# Tuning a minibinder against a DUF7448 domain-containing protein

The target was a DUF7448 domain-containing protein, possibly just one domain of it: MEINKQDFEKVKDLLLYKKVIEWKEDYIILEDGTKVEVYCSDHDCCAWADGTFKNVELDAAITNVEYKVVKDNEWNEGRDTRESEAVLTLLHNQNVIAQNMVEADGGNGGYYYSVASLRIGNFELPILNA

The starting design was a 67-residue helical minibinder: ESEEERRRRDIRKNKEAMLEYIGRILREKPSEEAREIYEFVKGMSEDEYAVLYDDPDLEHAIAAAAR

The predicted pose of the binder on its target:
């Protein structure tokens, strides 16, 4: 799912020019104490969503944020489900300093739904669904 | 990632989602039956849950029984 311009500007306002000082697979912490995570904010039965941080470099300031949808509710014949995938990328100038690999899955048989949401402190934004 | 690794991951994710679903039911409408179903699913190995994963109607029936 695409993020509208106003929401994405808010995401940038909350992240830009802050350093990442701590990270785990399921969150990062910014220098002002702000927690950033991607998690399953809603789902029916057996559908799931997830966000995993990778390639995190500490103590570099975020100077740009990019979000790219790689799959949008694509049917997978072999796994019998709908799949959505996206990548949230944090940059210091031209260098990647964090990525969140975002997934949403429509559940076994494709009958259910799920939502992955980005949460930045108290701000929450749905960013991917299946 | 191999097809086998992806299958194991998908089974684990489906099981976790099922448990979160039943957990939500328990918080909203507690019952001994829903609790027993939760513990039954929680106690399954990945190989045991694969039976439900490979049979969507059975997986759905288990979830429905918790309601």
């Amino acid at each position: 799912m695409e993020i509208n311009k106003q929401d994405f500007e808010k995401v940038k306002d909350l992240l830009l020019y802050k350093k990442v000082i701590e990270w785990k697979e399921d969150y990062i912490i910014l220098e002002d104490g702000t927690k950033v995570e991607v998690y399953c904010s809603d789902h029916d039965c057996c559908a799931w969503a997830d966000g995993t941080f990778k390639n995190v470099e500490l103590d570099a300031a975020i100077t740009n944020v990019e979000y790219k949808v790689v799959k949008d509710n694509e049917w997978n014949e072999g796994r019998d489900t709908r799949e959505s995938e996206a990548v949230l990328t944090l940059l210091h100038n031209q260098n990647v300093i964090a990525q969140n690999m975002v997934e949403a899955d429509g559940g076994n048989g494709g009958y259910y739904y799920s939502v992955a949401s980005l949460r930045i402190g108290n701000f929450e934004l749905p960013i991917l669904n299946a | 990632e191999s097809e086998e690794e992806r299958r194991r991951r998908d089974i684990r994710k489906n099981k976790e989602a099922m448990l979160e679903y039943i957990g939500r039911i328990l918080r909203e409408k507690p019952s001994e039956e829903a609790r027993e179903i939760y513990e039954f699913v929680k106690g399954m190995s990945e190989d045991e849950y694969a039976v439900l994963y490979d049979d969507p109607d059975l997986e759905h029936a288990i979830a429905a029984a918790a309601r």

The site combined strand residues of the target, including His43, Trp48 and the acidic Asp50, Glu83 and Glu103, with loops carrying Cys45, Cys46, Asn108 and Tyr112. A target helix supplied Arg79. The binder faced this surface with helices 1, 3 and 4.

Structures and outcomes alike were computed rather than measured, with each mutation's effect inferred from the predicted interface. Every mutant was made from, and compared with, the best design up to that point, called the working design here.

## Helix 3 and the target's Asn108

The first mutant combined E46D and Y53F, and the modelled interface improved. Binder position 46 had no consistent partner on the target as either glutamate or aspartate. The binder's Phe53, like the tyrosine before it, lay against the target's Asn108 and hydrogen-bonded to it through the backbone, so neither interaction needed the ring's hydroxyl. These unchanged contacts did not explain the gain, and neither mutation was tested alone. Both went into the working design.

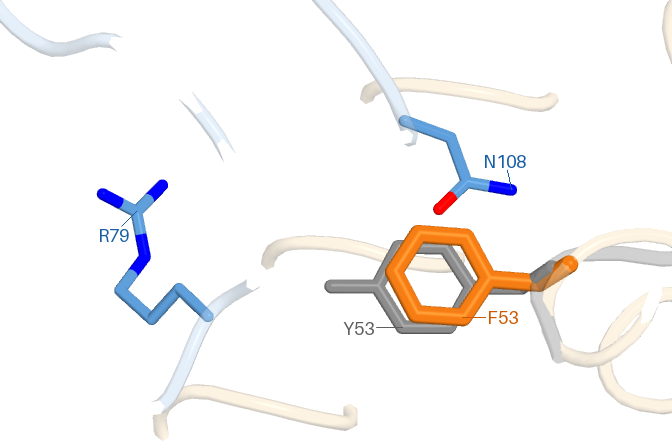
Y53F is shown near the target's Arg79 and Asn108, with the old side chain in gray, the new one in orange and target residues in blue. Here and below, any dashes link polar atoms that lie close in one sampled model; the text follows the consensus of the predictions, so the two can differ.

## Helix 1 along the target's strands

K13N produced a large predicted loss. The binder's Lys13 had rested against the target's Trp48 and formed a salt bridge with its Asp50, whereas the mutant could not be placed reliably on the target. Lysine suits such a spot because its long hydrocarbon stem can cover an aromatic ring while its charged tip reaches a carboxylate. Asparagine, short and neutral, probably did neither job well.

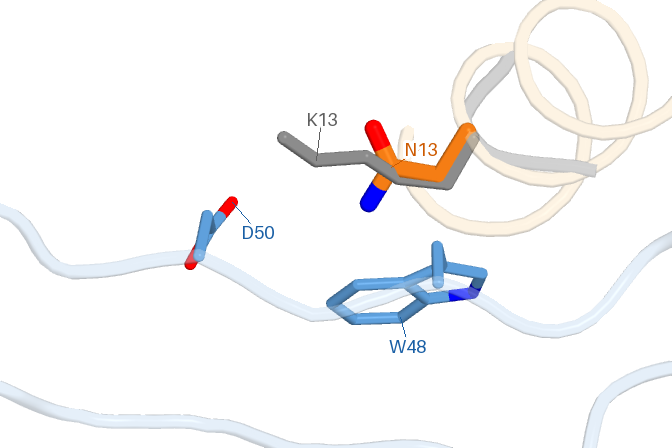
The K13N mutant is laid onto the earlier design's pose, beside the target's Trp48 and Asp50.

With K13P at the same position, predicted binding was also far weaker, and again no dependable pose emerged. Proline can disrupt a helix, but asparagine had fared badly too, so the simplest inference was that both mutants missed lysine's reach and charge. The binder kept Lys13.

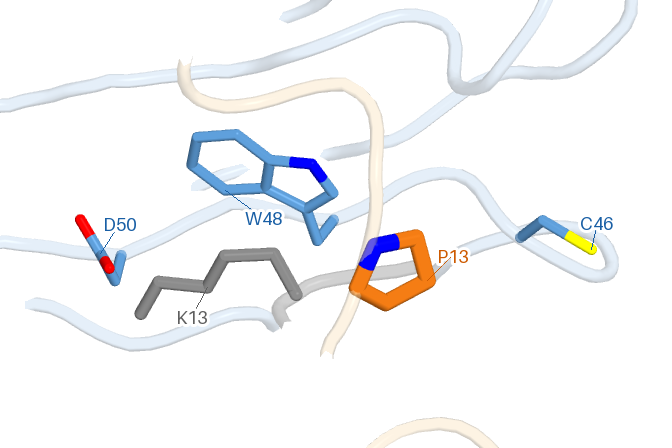
K13P is overlaid on the earlier design's pose, with the target's Cys46, Trp48 and Asp50 drawn.

E20A, farther along helix 1, was predicted to be harmless. The binder's Glu20 had leaned on the target's His43, which the smaller alanine only grazed. That packing apparently contributed little, but removing it offered no advantage, so the glutamate stayed.

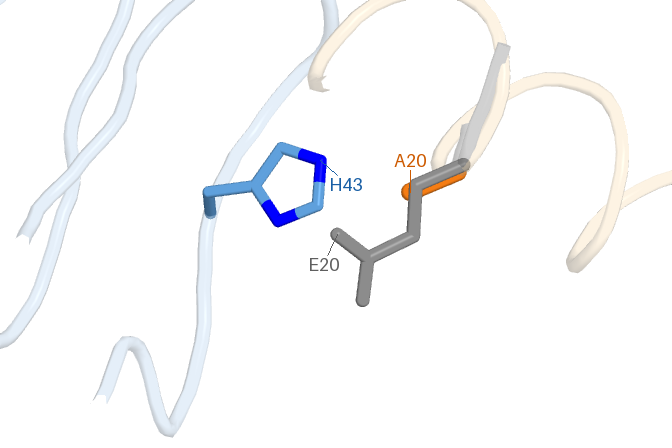
E20A is shown next to the target's His43.

## Around the target's Asn108, Arg79 and Trp48

P56S, in helix 4, left the modelled interface about as good as before. Serine sat against the target's Asn108 just as proline had, and the binder's Ala17 picked up a backbone hydrogen bond to the target's His43. The proline ring therefore seemed unnecessary for this contact. The mutation was not carried forward.

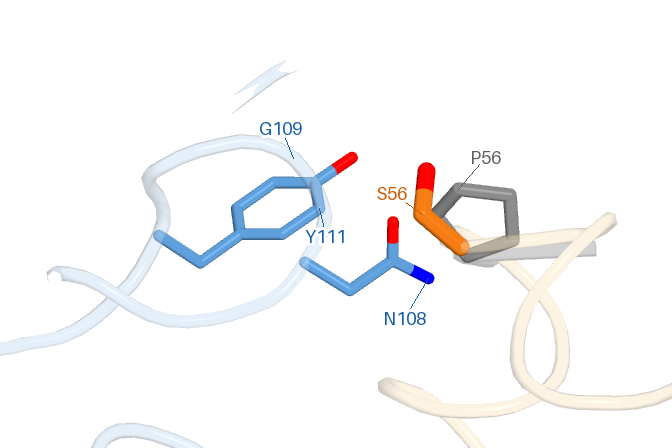
P56S appears with the target's Asn108, Gly109 and Tyr111.

D10V, in helix 1, gave a predicted gain. The binder's Asp10 had formed a salt bridge with the target's Arg79, while valine packed against the target's Trp48 instead. Nearby, the binder's Asn14 exchanged a hydrogen bond to the backbone of target Asn108 for one to Trp48. The binder's Phe53 reached target Arg79, its Pro56 reached target Gly109, and its Arg6 no longer crowded the similarly charged Arg79.

Giving up a salt bridge can pay, since exposed charges are already well solvated by water. Here the benefit may have come from nonpolar cover for the tryptophan, from reduced repulsion between the arginines, or from both. Val10 joined the working design.

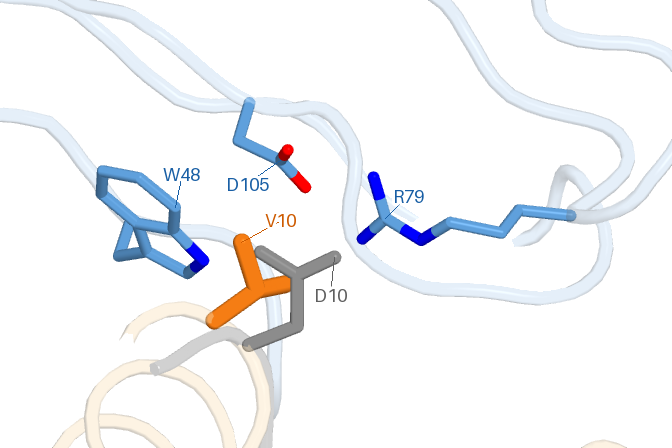
D10V is shown among the target's Trp48, Arg79 and Asp105.

When R9A and V10L were made together, the modelled interface deteriorated sharply. Alanine removed the salt bridge between binder Arg9 and target Glu103 and found no lasting contact in its place. The binder's Leu10 touched both Trp48 and Arg79 of the target, but its Phe53 lost its packing on target Arg79 and Asn108, and its Arg6 again sat near Arg79. Either the missing charge pair or the bulkier leucine could have been responsible, and both mutations were dropped.

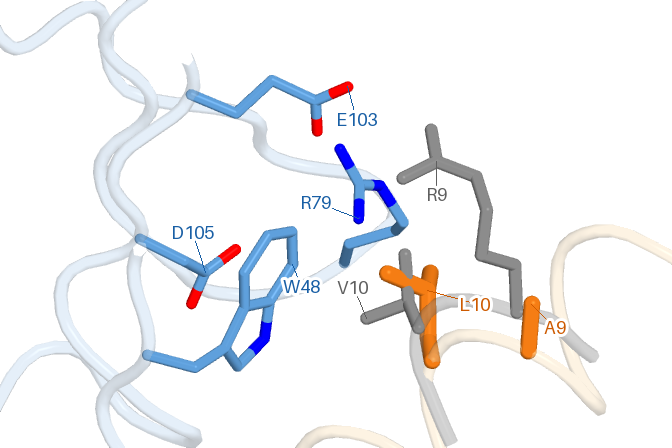
V10L and R9A are drawn with the target's Trp48, Arg79, Glu103 and Asp105.

## Helix 1 at the target's cysteine loop

A17S made no appreciable difference to predicted binding. The binder's Ser17 preserved alanine's packing on the target's Cys46, and added hydrogen bonds from its own backbone to target His43 and from its side chain to the backbone of target Ala47. Meanwhile, binder Pro56 came off target Gly109. A hydroxyl must shed water to bond at an interface, which may be why the extra bonding brought no net benefit. The working design retained Ala17.

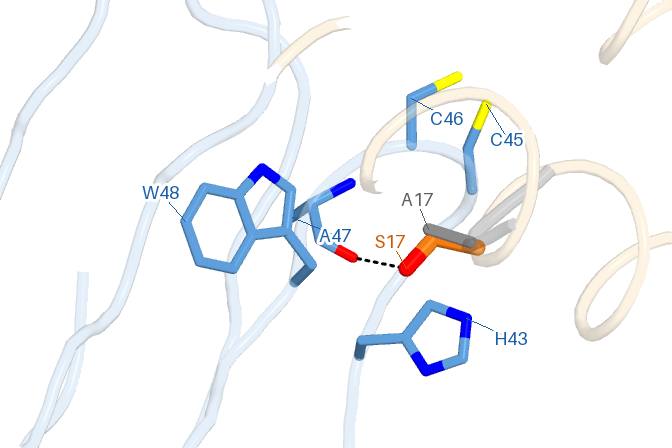
A17S is shown with the target's His43, Cys45, Cys46, Ala47 and Trp48.

The pair R6D and Y21L was predicted to be very harmful. The binder's Arg6 had formed salt bridges with the target's Glu83 and Glu103, and aspartate paired with the target's Arg79 instead. The binder's Leu21 still lay against target Cys45, as tyrosine had, but its Val10 and Asn14 both lost their contacts with target Trp48. Reversing a charge beside an acidic patch was a plausible cause, although the loss of the aromatic ring could not be ruled out. Neither change was kept.

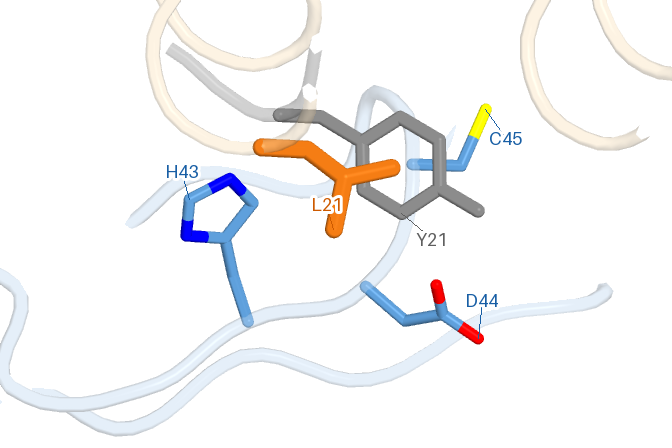
Y21L appears beside the target's His43, Asp44 and Cys45.

Combining A17L with D57R made predicted binding much weaker. Where binder Ala17 had fitted against the target's Cys46, leucine reached the target's Cys40, His43 and Trp48, and the whole binder shifted. In helix 4, Asp57 had hydrogen-bonded to target Tyr111, while arginine merely brushed target Asn108. The binder also lost the salt bridge from Arg9 to target Glu103, along with the contacts of Lys13 and Asn14 with target Trp48.

Leucine may have been too large for a space that accepted alanine and serine, but the accompanying charge reversal prevented a firm assignment. The working design stayed as it was.

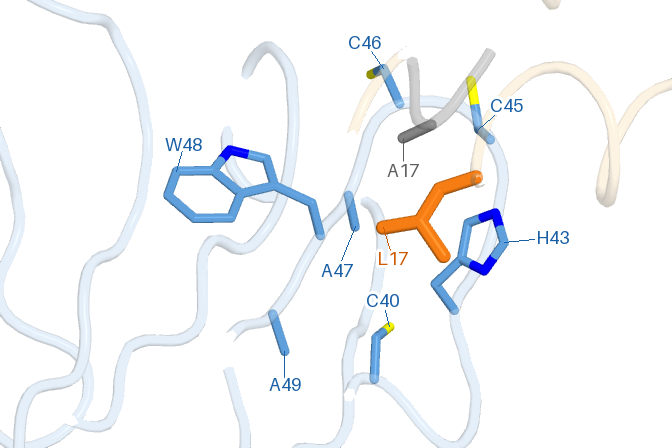
A17L is drawn among target residues including Cys40, His43, Cys46 and Trp48.

## Helices 3 and 4 and the binder's tail

H60A, in helix 4, came out roughly neutral in the prediction. The binder's His60 had lain against the target's Tyr111 and Tyr112 and hydrogen-bonded to the latter, whereas alanine scarcely reached Tyr112. Other contacts were reshuffled: binder Val10 left target Trp48 and binder Phe53 left target Arg79, while helix 1 gained contacts with the target's His43, Asp44 and Cys46. Those gains may have offset the losses, so even a well-connected residue proved replaceable. The mutation was not adopted.

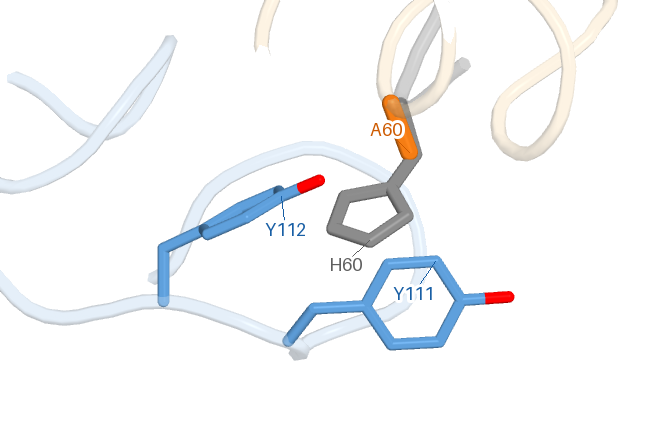
H60A is shown facing the target's Tyr111 and Tyr112.

H60K together with R67F was expected neither to help nor to hurt. Lysine maintained the packing on target Tyr111 but gave up histidine's contacts with target Tyr112. At the binder's C-terminus, Arg67 had only skimmed target Asp44, and phenylalanine found no regular partner. This again suggested that the hydrogen bond to Tyr112 was dispensable, and the working design was unchanged.

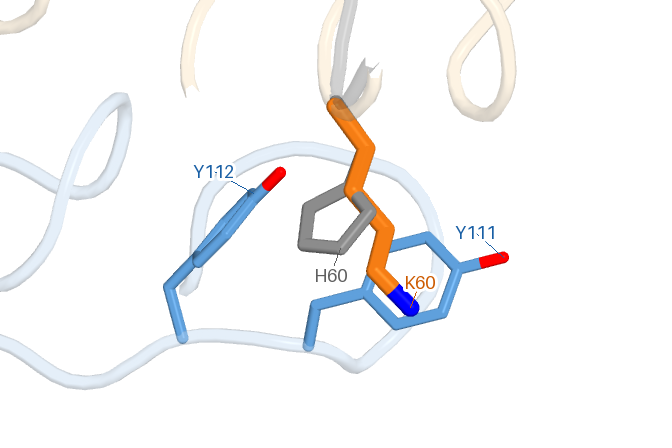
H60K is drawn alongside the target's Tyr111 and Tyr112.

Y49T, in helix 3, led to a predicted loss. The binder's Tyr49 had made only glancing contact with the target's Cys46, and threonine made none that persisted, so direct contacts explained little. Elsewhere, binder Asn14 lost its hydrogen bond to target Trp48, and binder Met18 and Phe53 lost their packing on target Cys45 and Arg79, respectively. The large ring may have supported the arrangement of other interface residues, and Tyr49 was retained.

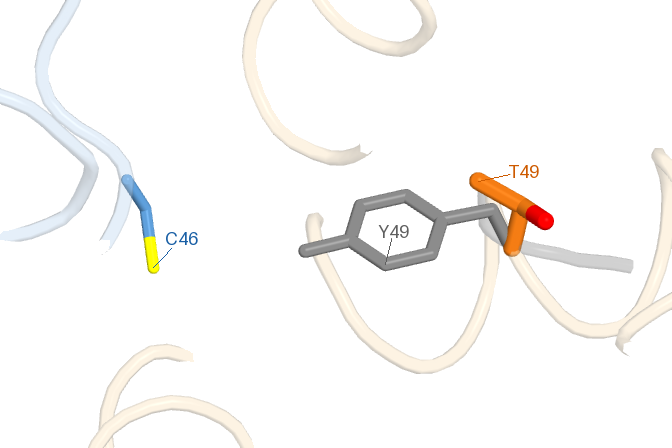
Y49T is shown near the target's Cys46.

With F53A, one turn along the same helix, the modelled interface deteriorated severely. The binder's Phe53 had packed against the target's Arg79 and Asn108, with a backbone hydrogen bond to Asn108, and alanine kept only a faint contact with that asparagine. The binder's Val10 and Asn14 also disengaged from target Trp48. An aromatic ring offers a broad face to flat guanidinium and amide groups, and since tyrosine had also packed on Asn108, the ring seemed to be the important feature. Phe53 remained in place.

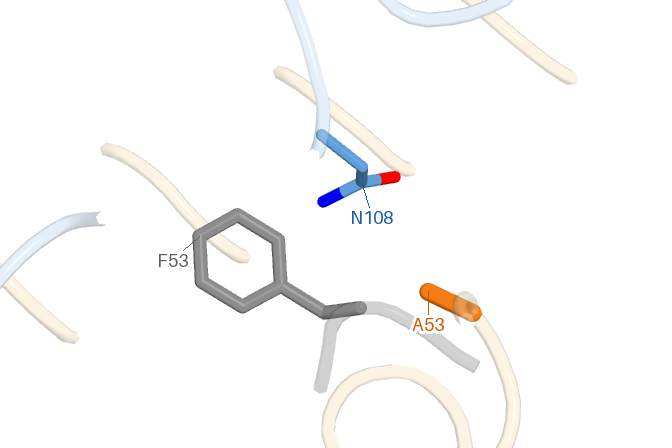
F53A is shown by the target's Asn108, with the old binder laid onto the new pose.

R67Q was predicted to be harmless. Glutamine lost the marginal contact that the binder's terminal arginine had made with target Asp44. As with the earlier phenylalanine, the result suggested that this position added little to the interface, and the mutation was left out.

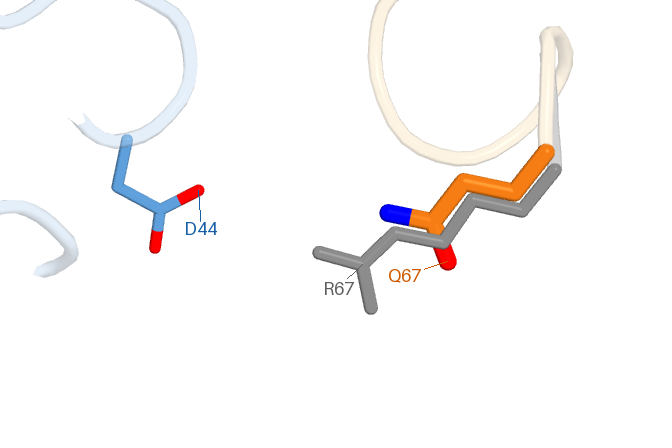
R67Q appears with the target's Asp44.

## Helix 1 between the target's Cys46 and Trp48

N14T strengthened predicted binding. The binder's Asn14 had hydrogen-bonded to the target's Trp48, and threonine kept such a bond while also packing against the target's Cys46. Threonine carries a hydroxyl and a methyl group on the same carbon, which probably suited a spot with a hydrogen-bonding partner next to a nonpolar surface. Thr14 entered the working design.

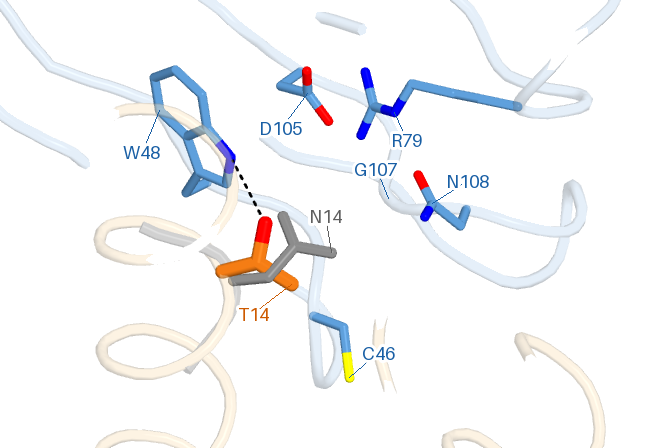
N14T is shown among target residues including Cys46, Trp48, Arg79 and Asn108.

## The interface as a whole

The best design overall carried D10V, N14T, E46D and Y53F. Its interface was modelled with confidence, and its predicted binding was far stronger than that of the starting design.

Its sequence was: ESEEERRRRVIRKTKEAMLEYIGRILREKPSEEAREIYEFVKGMSDDEYAVLFDDPDLEHAIAAAAR

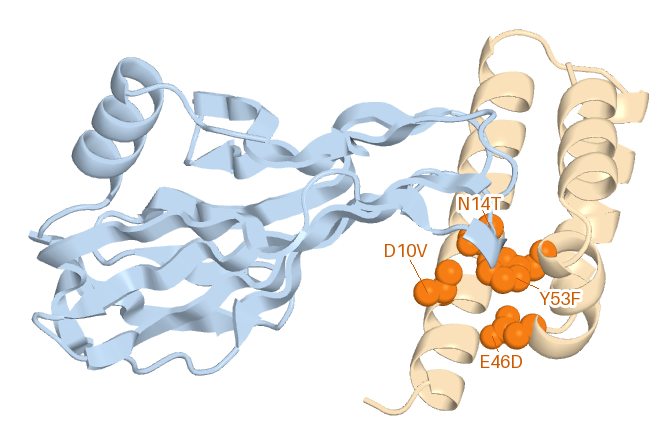
The whole final complex is shown with the target in pale blue, the binder in pale orange and the side chains that differ from the start as orange spheres.

The predictions favored a binder whose helix 1 surrounded the target's Trp48 with a compact nonpolar residue at position 10, a long positive one at 13 and a small hydrogen-bonding one at 14. The binder's Arg6 and Arg9 complemented the target's acidic strands, with both reaching Glu103 and Arg6 also reaching Glu85 in the final model. Its small Ala17, together with Met18 and Tyr21, covered the target's Cys45 and Cys46. On helix 3, the predictions favored aromatic residues at 53, against the target's Arg79 and Asn108, and at 49, probably for indirect support.

Binder positions 20, 56, 60 and 67 tolerated the substitutions tried, as did position 17 with serine. The clearest changes to avoid were replacing the binder's Lys13 and stripping the rings from its Phe53 or Tyr49. The predictions also disfavored removing or reversing its charges at 6, 9 and 57 and placing leucine at 10, 17 or 21, although those changes were tested only in pairs.